Researcher: The target is a lipoate–protein ligase from Archaea, and the sequence may cover only one domain of it: MRTITHVYKPKDGKMIRVILALDNGKISKVVFAGDFFIDPPEKIKELENTLNGKGIEEALHLIETLLGEKVNLIGCSIEDFKKALHEAYTKSRA
The binder is a nanobody of 120 residues, and its starting design reads: QVQLQESGGGLVQAGGSLRLSCAASGSVSGLLAAGWYRQAPGKEREQVAGILGRDITDYADSVKGRFTISRDNDTVYLQMNSLKPEDTAVYYCAAVYRRSSRGWGNREYWGQGTQVTVSS

Predicted complex (target, then binder):
């Protein structure tokens, strides 16, 4: 099992830190940190929990689904979260 | 305002042990991840141990089998056994805690460091 910490800084947004563990190419645990704002506040914990056990392609789609409706993001976009996770995943597979 | 505070550093002879602790100075809950880093004079800071969640751990090859990271609720520890002169460095704790309210993202904090000196 491998743990990675990755920072993604979008040009027009706040940094997103991803702390990621993989198990057999699937997400074992993930934490998102940063100065972004997300409302309702429980959504980030819901996202982190939902990604457990998922492969990267499904995880990227779940980010779209979970953050795409009834969620207010300030300081970063859905695409920023997707890119942050994808880069962390790629780094952990290297 | 939260600050991490390391303790347990000091001078020890080679082959000895130390236990480092990392505690927040303010009210925190929901420790999500933590790591121990070290920096020797003239060298870059390196991560020696990490913990994600309750028990997902990882170690630098240079300390595997000798160092153990652990946590008790929101306090982070590093047990350092079979210490070598090469382990001499300032040791730093970093940790991510869940923010309790308001929609703000989780935040990473760093300690000020504690000196570990291993004499031959």
């Amino acid at each position: 099992m491998r743990t990675i910490t990755h920072v993604y800084k979008p040009k027009d947004g706040k940094m997103i830190r991803v702390i990621l563990a993989l198990d057999n190419g699937k997400i074992s645990k993930v934490v998102f940190a940063g100065d972004f704002f997300i409302d309702p506040p429980e959504k980030i914990k819901e996202l982190e929990n939902t990604l457990n056990g998922k492969g990267i392609e499904e995880a990227l789609h779940l980010i779209e689904t979970l953050l795409g409706e009834k969620v207010n993001l300030i300081g970063c976009s859905i695409e920023d979260f997707k890119k942050a996770l994808h880069e962390a995943y790629t780094k952990s597979r290297a | 305002q939260v600050q991490l505070q390391e303790s347990g550093g000091g001078l020890v002879q080679a082959g000895g042990s130390l236990r480092l602790s990392c505690a927040a100075s303010g009210s925190v809950s929901g420790l999500l991840a933590a790591g121990w880093y070290r920096q020797a004079p003239g060298k870059e800071r390196e991560q020696v141990a990490g913990i994600l969640g309750r028990d997902i751990t990882d170690y630098a090859d240079s300390v595997k089998g000798r160092f153990t990271i652990s946590r008790d609720n929101d306090t982070v520890y590093l047990q350092m056994n079979s210490l070598k002169p090469e382990d001499t460095a300032v040791y730093y704790c970093a940790a991510v805690y869940r923010r309790s309210s308001r929609g703000w993202g989780n935040r990473e904090y760093w300690g000020q460091g504690t000196q570990v000196t291993v004499s031959s």
Numbering simply runs along each chain. Where does the binder sit?

Modeller: No binding has been measured here; the structures and every outcome we discuss are computed. In the model, the binder covers target strands around T5, R17 to A21, K29 to A33 and I38, the loops at M1 to T3 and G34 to D35, and a helical stretch from P41 to E48. From CDR1, L32 packs against the target's V31 and A33 against its I19. From CDR2, L52 sits among T3, I19, L20, A21, K29 and V31, I56 touches M1, A21 and K29, and D58 meets T3. CDR3 does the rest: V96 lies on A33, R98 forms a salt bridge with E48, W104 packs on F36 and F37, N106 hydrogen-bonds to E48 and to the backbone of F32, and E108 pairs with R17. The backbones of G103, G105 and N106 bond to those of I38, F36 and G34.

Researcher: Trial 1 is G53A+G103D, one replacement in CDR2 and one in CDR3. True or false: it would outperform the starting design in binding the target.

Modeller: False; it is predicted to underperform. G53 only grazes the target's K29, and A53 packs on it. G103 gives up its backbone bond with I38, and D103 lies against F37 instead. L52 also loses L20. A charged side chain against an aromatic ring is probably a poor trade for that bond. The starting design stays the best design so far.

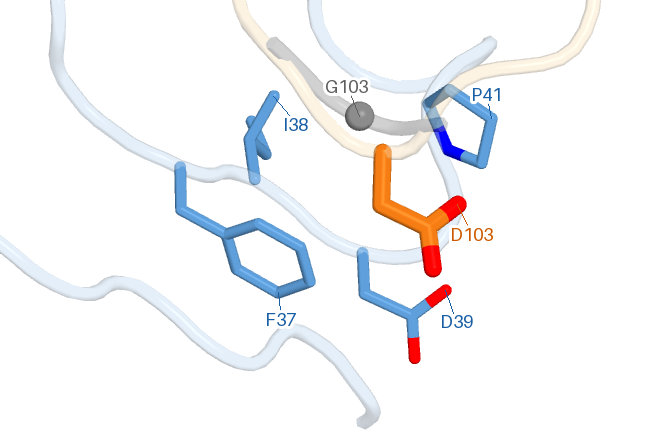
Close-up of G103D, with the old side chain in gray, the new one in orange and the target's F37, I38, D39 and P41 in blue. In every panel, a dashed line is a polar contact in that particular model; only those that persist from model to model count as bonds in the text.

Researcher: Trial 2 is V96M+G103I, both in CDR3. Is it likely to gain or lose affinity for the target?

Modeller: Likely to lose affinity, and by a wide margin in the prediction. V96 packs on the target's A33, and G103 holds I38 through its backbone. With both replaced, the model cannot settle on where the binder sits, so no new contacts can be read. Both new side chains are larger, and they may not fit the space. The starting design stands.

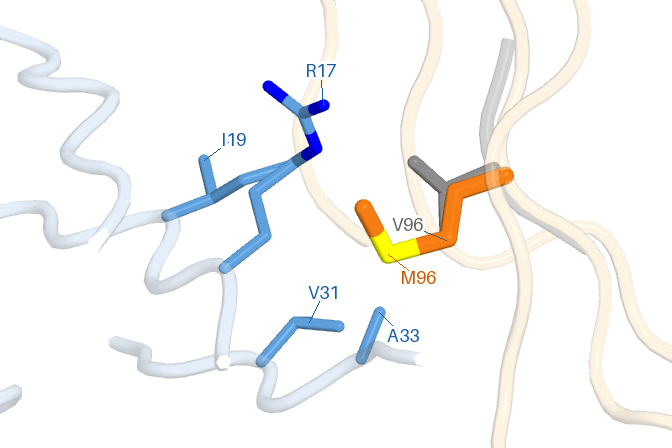
Close-up of V96M beside the target's R17, I19, V31 and A33.

Researcher: Trial 3 is L32Y+D58I+E108G, touching all three CDRs. Does it damage binding to the target?

Modeller: It does; binding is predicted to suffer badly. L32 packs on the target's V31, D58 on T3, and E108 both packs on R17 and pairs with its charge. The variant has no dependable placement on the target. One likely factor is that G108 has no side chain with which to engage R17, but the three replacements cannot be separated. Nothing is carried forward.

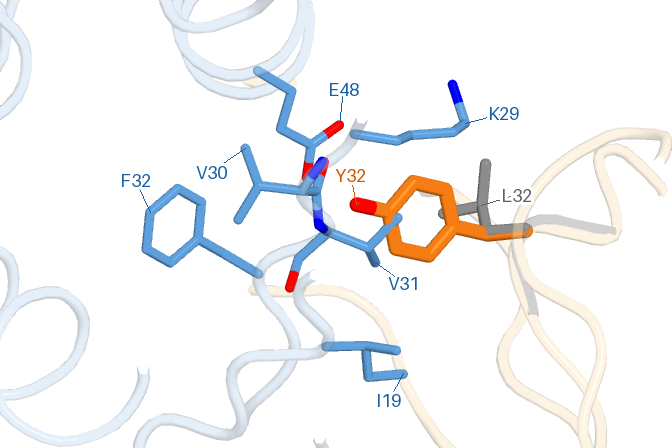
Close-up of L32Y, the variant laid onto the earlier design's pose, near the target's I19, K29, V31 and E48.

Researcher: Trial 4 is A33G+R102K, in CDR1 and CDR3. True or false: it would outperform the best design so far.

Modeller: False; it is expected to underperform. A33 packs on the target's I19, and G33 keeps no steady contact. At 102, R lies at the edge of F37, and K does little more, brushing F37 and P41. The loss plausibly reflects the missing nonpolar side chain at 33. The best design so far is unchanged.

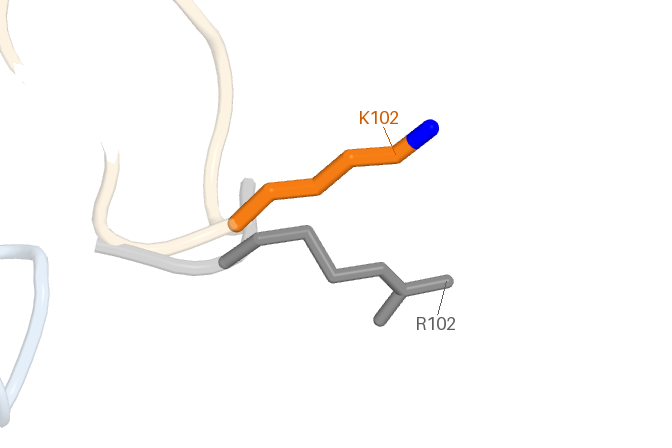
Close-up of R102K, where no target residue lies close enough to be drawn.

Researcher: Trial 5 is D58G+E108W, in CDR2 and CDR3. Is it likely to gain or lose affinity?

Modeller: Likely to gain affinity, according to the prediction. D58 packs on the target's T3, while G58 merely skims M1 and T3. E108 gives up its salt bridge with R17, and W108 packs across T5, R17 and I19. N106 also loses its hydrogen bond to E48. The broad aromatic surface of W probably makes up for the lost charge pair, though this trial doesn't isolate it. Both replacements are kept, so the best design so far carries G58 and W108.

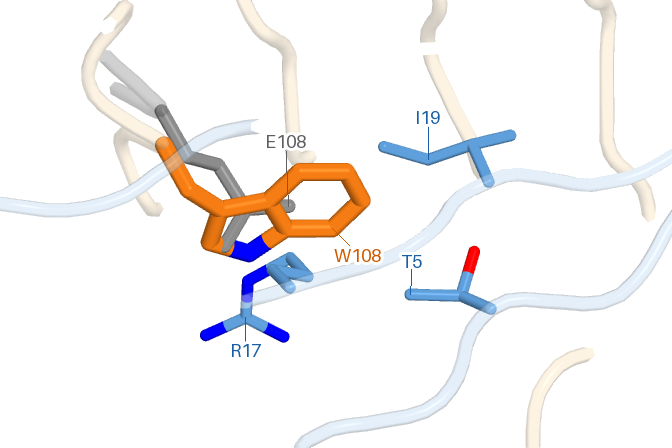
Close-up of E108W with the target's T5, R17 and I19.

Researcher: Trial 6 is A33V+A34G+G58D, two replacements in CDR1 and one in CDR2. Does it damage binding?

Modeller: It doesn't; binding is predicted to hold about steady. V33 packs on the target's V31 as well as I19, where A33 had I19 alone. Position 34 has no steady contact either way. D58 packs on R2 and T3, and its side chain hydrogen-bonds to T3 and to T3's backbone. V96 also packs on A33. The contacts look richer, and they don't explain why there is no gain. None of the three is adopted.

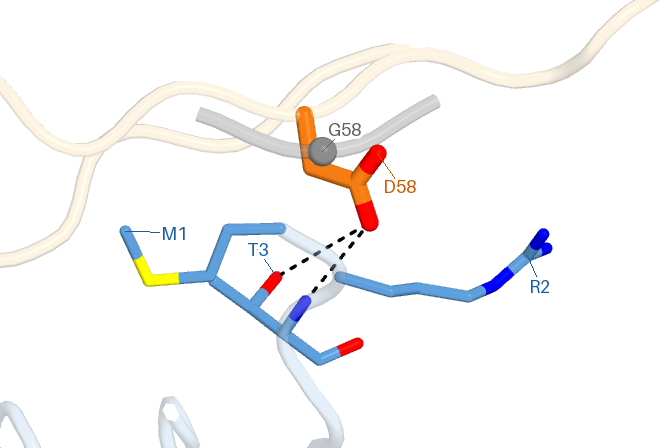
Close-up of G58D near the target's M1, R2 and T3.

Researcher: Trial 7 is G53A+R102G, in CDR2 and CDR3. True or false: it would outperform the best design so far.

Modeller: False; the prediction has it underperforming. A53 packs on the target's K29, where G53 only grazes it, and V96 gains contact with A33. R102 sits loosely by F37 and P41, and G102 keeps just a faint touch on P41. Those changes are too small to explain the result. Both replacements are dropped.

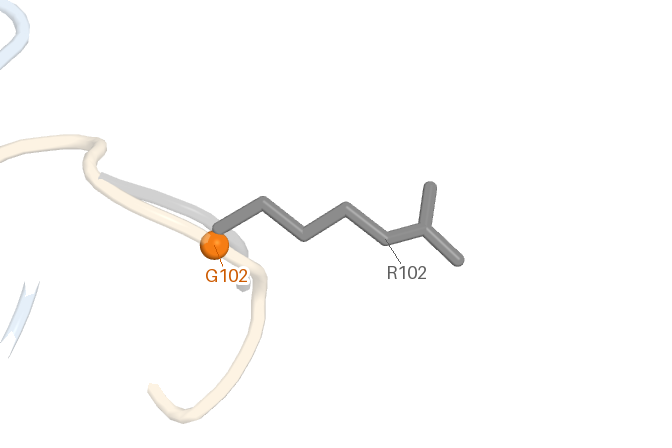
Close-up of R102G, with no target residue near enough to be shown.

Researcher: Trial 8 is L52Y+W104I, again in CDR2 and CDR3. Is it likely to gain or lose affinity?

Modeller: Likely to lose affinity, with a large predicted drop. L52 is buried among the target's I19, L20, A21, K29 and V31, and W104 packs on F37. With Y52 and I104, the model finds no trustworthy binding position. Y is bulkier and more polar than L, which may suit this mostly nonpolar patch poorly. The best design so far keeps L52 and W104.

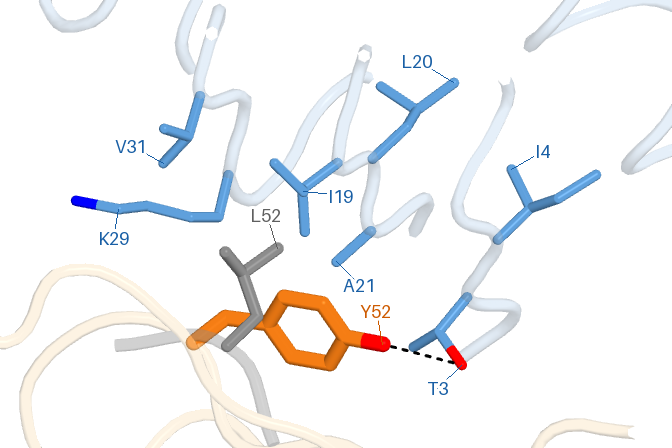
Close-up of L52Y among the target's T3, I19, L20, A21, K29 and V31.

Researcher: Trial 9 is R98N+N106Y+R107G, all in CDR3. Does it damage binding?

Modeller: It does; binding is predicted to suffer. R98 packs on the target's K45 and pairs with E48, while N98 has no steady contact. R107 pairs with D35, and G107 doesn't. Y106 packs on V31, A33, I44 and E48, more than N106 reached, and its backbone still bonds to that of G34. V96 also packs on A33. The loss of two salt bridges probably outweighs the added packing. The variant is set aside.

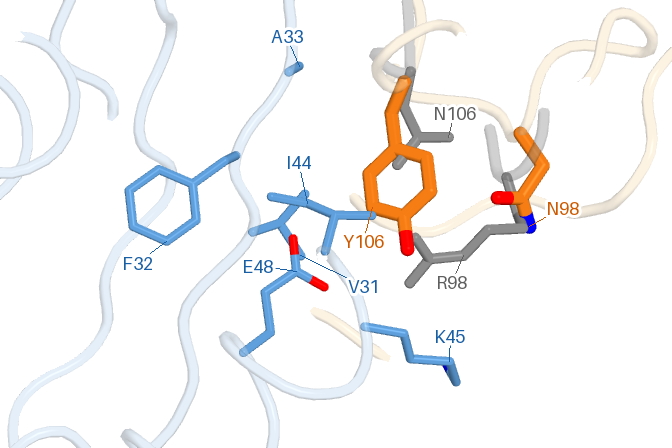
Close-up of N106Y and R98N with the target's V31, A33, I44, K45 and E48.

Researcher: Trial 10 is G53A+R98K, in CDR2 and CDR3. True or false: it would outperform the best design so far.

Modeller: False; it is predicted to underperform heavily. Position 53 makes only a marginal contact with the target's K29 before and after. R98 packs on K45 and pairs with E48, but K98 holds neither. K is also positive, so charge alone does not seem enough here. R98 stays.

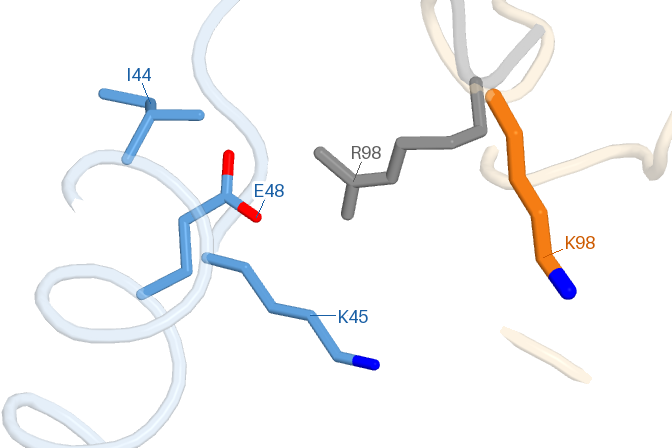
Close-up of R98K near the target's I44, K45 and E48.

Researcher: Trial 11 is A33V+G105V, in CDR1 and CDR3. Is it likely to gain or lose affinity?

Modeller: Likely to gain affinity, by the prediction. V33 packs on the target's I19, as A33 did. G105 loses its backbone bond with F36, and V105 packs on P41. Elsewhere, L52 gains T3 but loses L20 and A21, V96 packs on A33, N106 packs on I44, and the G103 backbone bond with I38 disappears. Added nonpolar surface is the likeliest help, with credit shared between the two. Both are adopted, alongside G58 and W108.

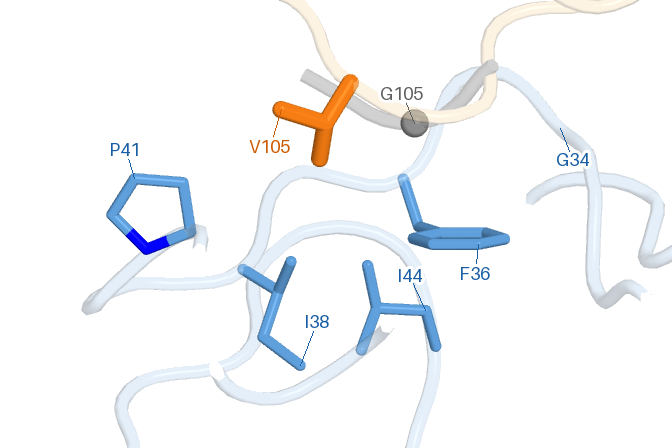
Close-up of G105V with the target's F36, I38, P41 and I44.

Researcher: Trial 12 is R54E+S101G, in CDR2 and CDR3. Does it damage binding?

Modeller: It does; binding is predicted to suffer severely. Yet neither R54 nor S101 has a steady contact with the target, and the variant's position on the target is too uncertain to read. The contacts offer no explanation. R54 and S101 remain in the best design so far.

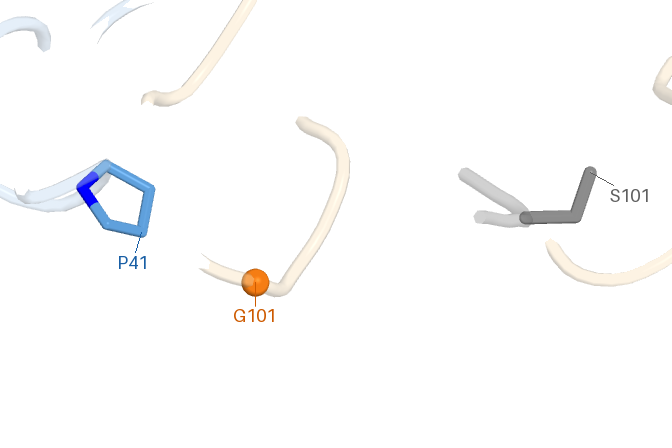
Close-up of S101G, the variant laid onto the earlier design's pose, with the target's P41.

Researcher: Trial 13 is R98Y+N106K, both in CDR3. True or false: it would outperform the best design so far.

Modeller: False; it should underperform by a wide margin, as modelled. R98 packs on the target's K45 and pairs with E48. N106 packs on I44, its side chain hydrogen-bonds to E48 and to the backbone of F32, and its backbone bonds to that of G34. The variant gives no reliable complex. Y98 carries no positive charge to answer E48, which is probably part of the problem. Neither replacement is kept.

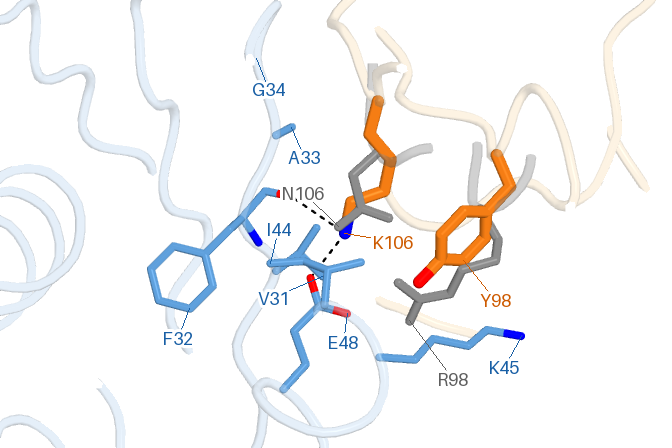
Close-up of N106K and R98Y around the target's F32, G34, I44, K45 and E48.

Researcher: Trial 14 is Y59K+R107E, in CDR2 and CDR3. Is it likely to gain or lose affinity?

Modeller: Likely to lose affinity, and the predicted fall is large. Y59 just reaches the target's M1, while R107 forms a salt bridge with D35. The variant's pose can't be relied on. E107 would bring a negative charge towards a negative residue, a plausible cause of trouble. The best design so far stands.

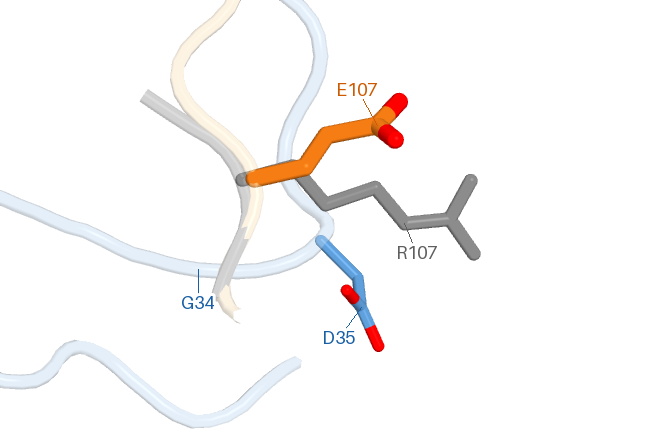
Close-up of R107E, the variant laid onto the earlier design's pose, by the target's G34 and D35.

Researcher: Trial 15 is R98K+W108F, both in CDR3. Does it damage binding?

Modeller: It does; a severe loss of binding is predicted. R98 packs on the target's K45 and pairs with E48, and W108 packs on R17 and I19. With K98 and F108, the model no longer places the binder with any certainty. F is aromatic but smaller than W, so it may cover less of that surface. R98 and W108 are retained.

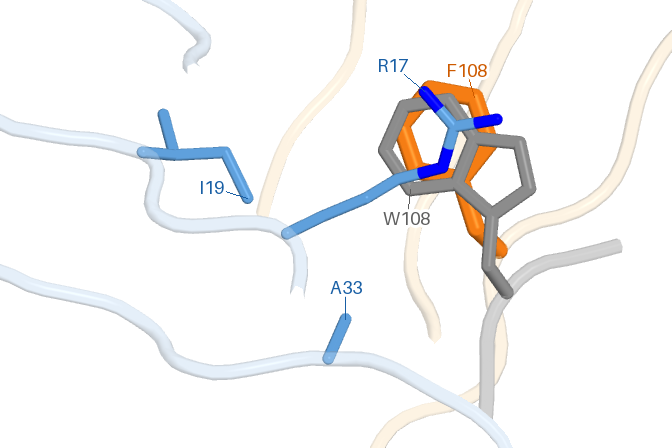
Close-up of W108F near the target's R17, I19 and A33.

Researcher: Trial 16 is R54E+G58D+W104R, two replacements in CDR2 and one in CDR3. True or false: it would outperform the best design so far.

Modeller: True; it is predicted to outperform it. D58 packs on the target's M1 and R2, and its side chain hydrogen-bonds to the backbones of R2 and T3, where G58 barely met M1. Position 54 has no steady contact before or after. W104 packs on D35, but R104 has no steady contact, and L52 loses T3. The polar side chain of D58 is the likeliest source of the gain, though the three come together. All three are kept, joining V33, V105 and W108.

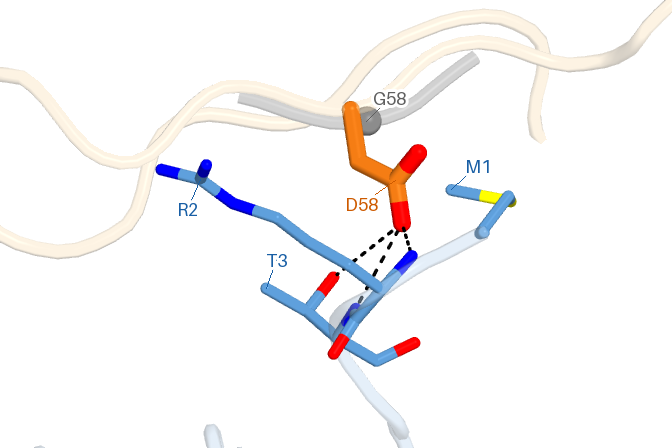
Close-up of G58D with the target's M1, R2 and T3.

Researcher: Trial 17 is R107E+W108E, neighbours in CDR3. Is it likely to gain or lose affinity?

Modeller: Likely to lose affinity, as predicted. R107 pairs with the target's D35, and E107 puts a like charge beside it. W108 packs on R17 and I19, while E108 packs on R17 and forms a salt bridge with it. L52 gains V31. Repulsion at D35 probably contributes to the loss. R107 and W108 stay.

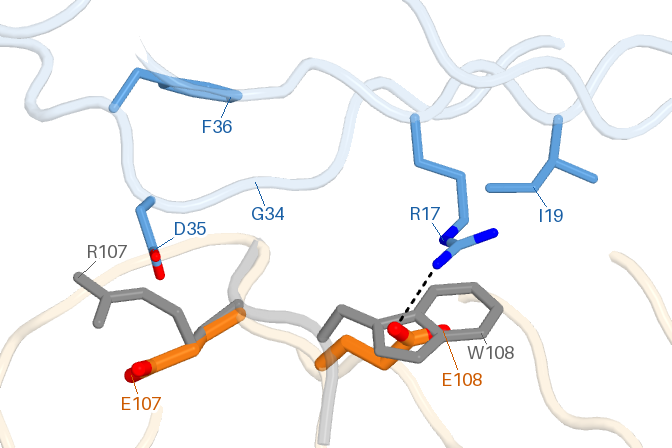
Close-up of W108E and R107E near the target's R17, I19 and D35.

Researcher: Trial 18 is V33A+W108E, in CDR1 and CDR3. Does it damage binding?

Modeller: It does; binding is predicted to suffer greatly. A33 still packs on the target's I19. E108 pairs with R17 but no longer packs on I19, which W108 did. L52 gains A21 and V31, and N106 loses I44. Less nonpolar surface at both positions is a likely factor, though the contacts don't account for so large a drop. The design from trial 16 remains the best.

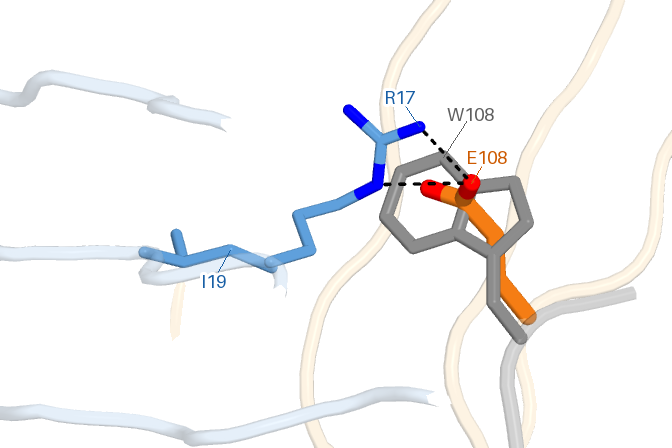
Close-up of W108E with the target's R17 and I19.

Researcher: Which design is the best overall, and how does it differ from the start?

Modeller: It is the trial 16 design, predicted to be far better than the start. It carries A33V, R54E, W104R, G105V and E108W, and position 58 is back to its original D. The full sequence is: QVQLQESGGGLVQAGGSLRLSCAASGSVSGLLVAGWYRQAPGKEREQVAGILGEDITDYADSVKGRFTISRDNDTVYLQMNSLKPEDTAVYYCAAVYRRSSRGRVNRWYWGQGTQVTVSS

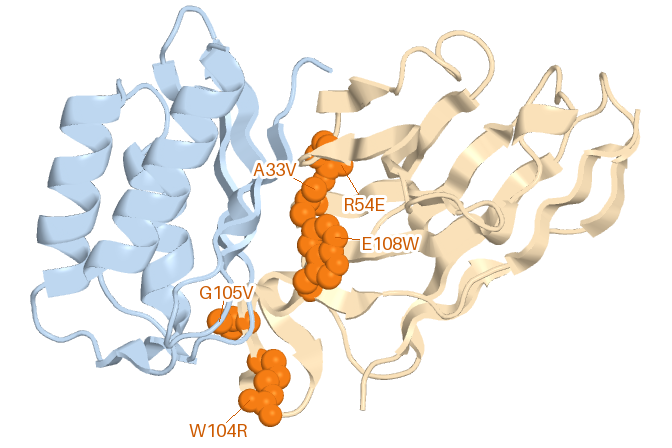
The whole final complex, with the target in pale blue, the binder in pale orange and the side chains that differ from the start as orange spheres.

Researcher: What does this target want from a binder?

Modeller: The predictions favor a nonpolar core with well-matched charges at its edge. L32, V33, L52, I56 and V96 supply the core, against the target's I19, A21, V31, A33 and the chain of K29. V at 33 seems at least as good as A, while G there loses contact. At 108, broad aromatic W is favored over E, which pairs with R17 but came out worse in both trials that restored it. V105 adds packing on P41.

At the edge, keep R98 for E48 and R107 for D35. Every variant that replaced either was predicted to be worse, including both with K at 98, although other replacements always came along. N106 is best left alone, since its side chain and backbone both hold the target. D58 bonds well to the loop at R2 and T3, but its benefit is less certain: restoring it came out level in one trial and better in another.

Avoid negative charge near D35, and avoid swapping L52 for Y. Replacing G103 with D or I also did poorly, though its backbone bond is not essential, since the design improved in trial 11 without it. Positions 54 and 104 remain puzzling: E54 and R104 sit in the best design without steady contacts, so their worth is unproven.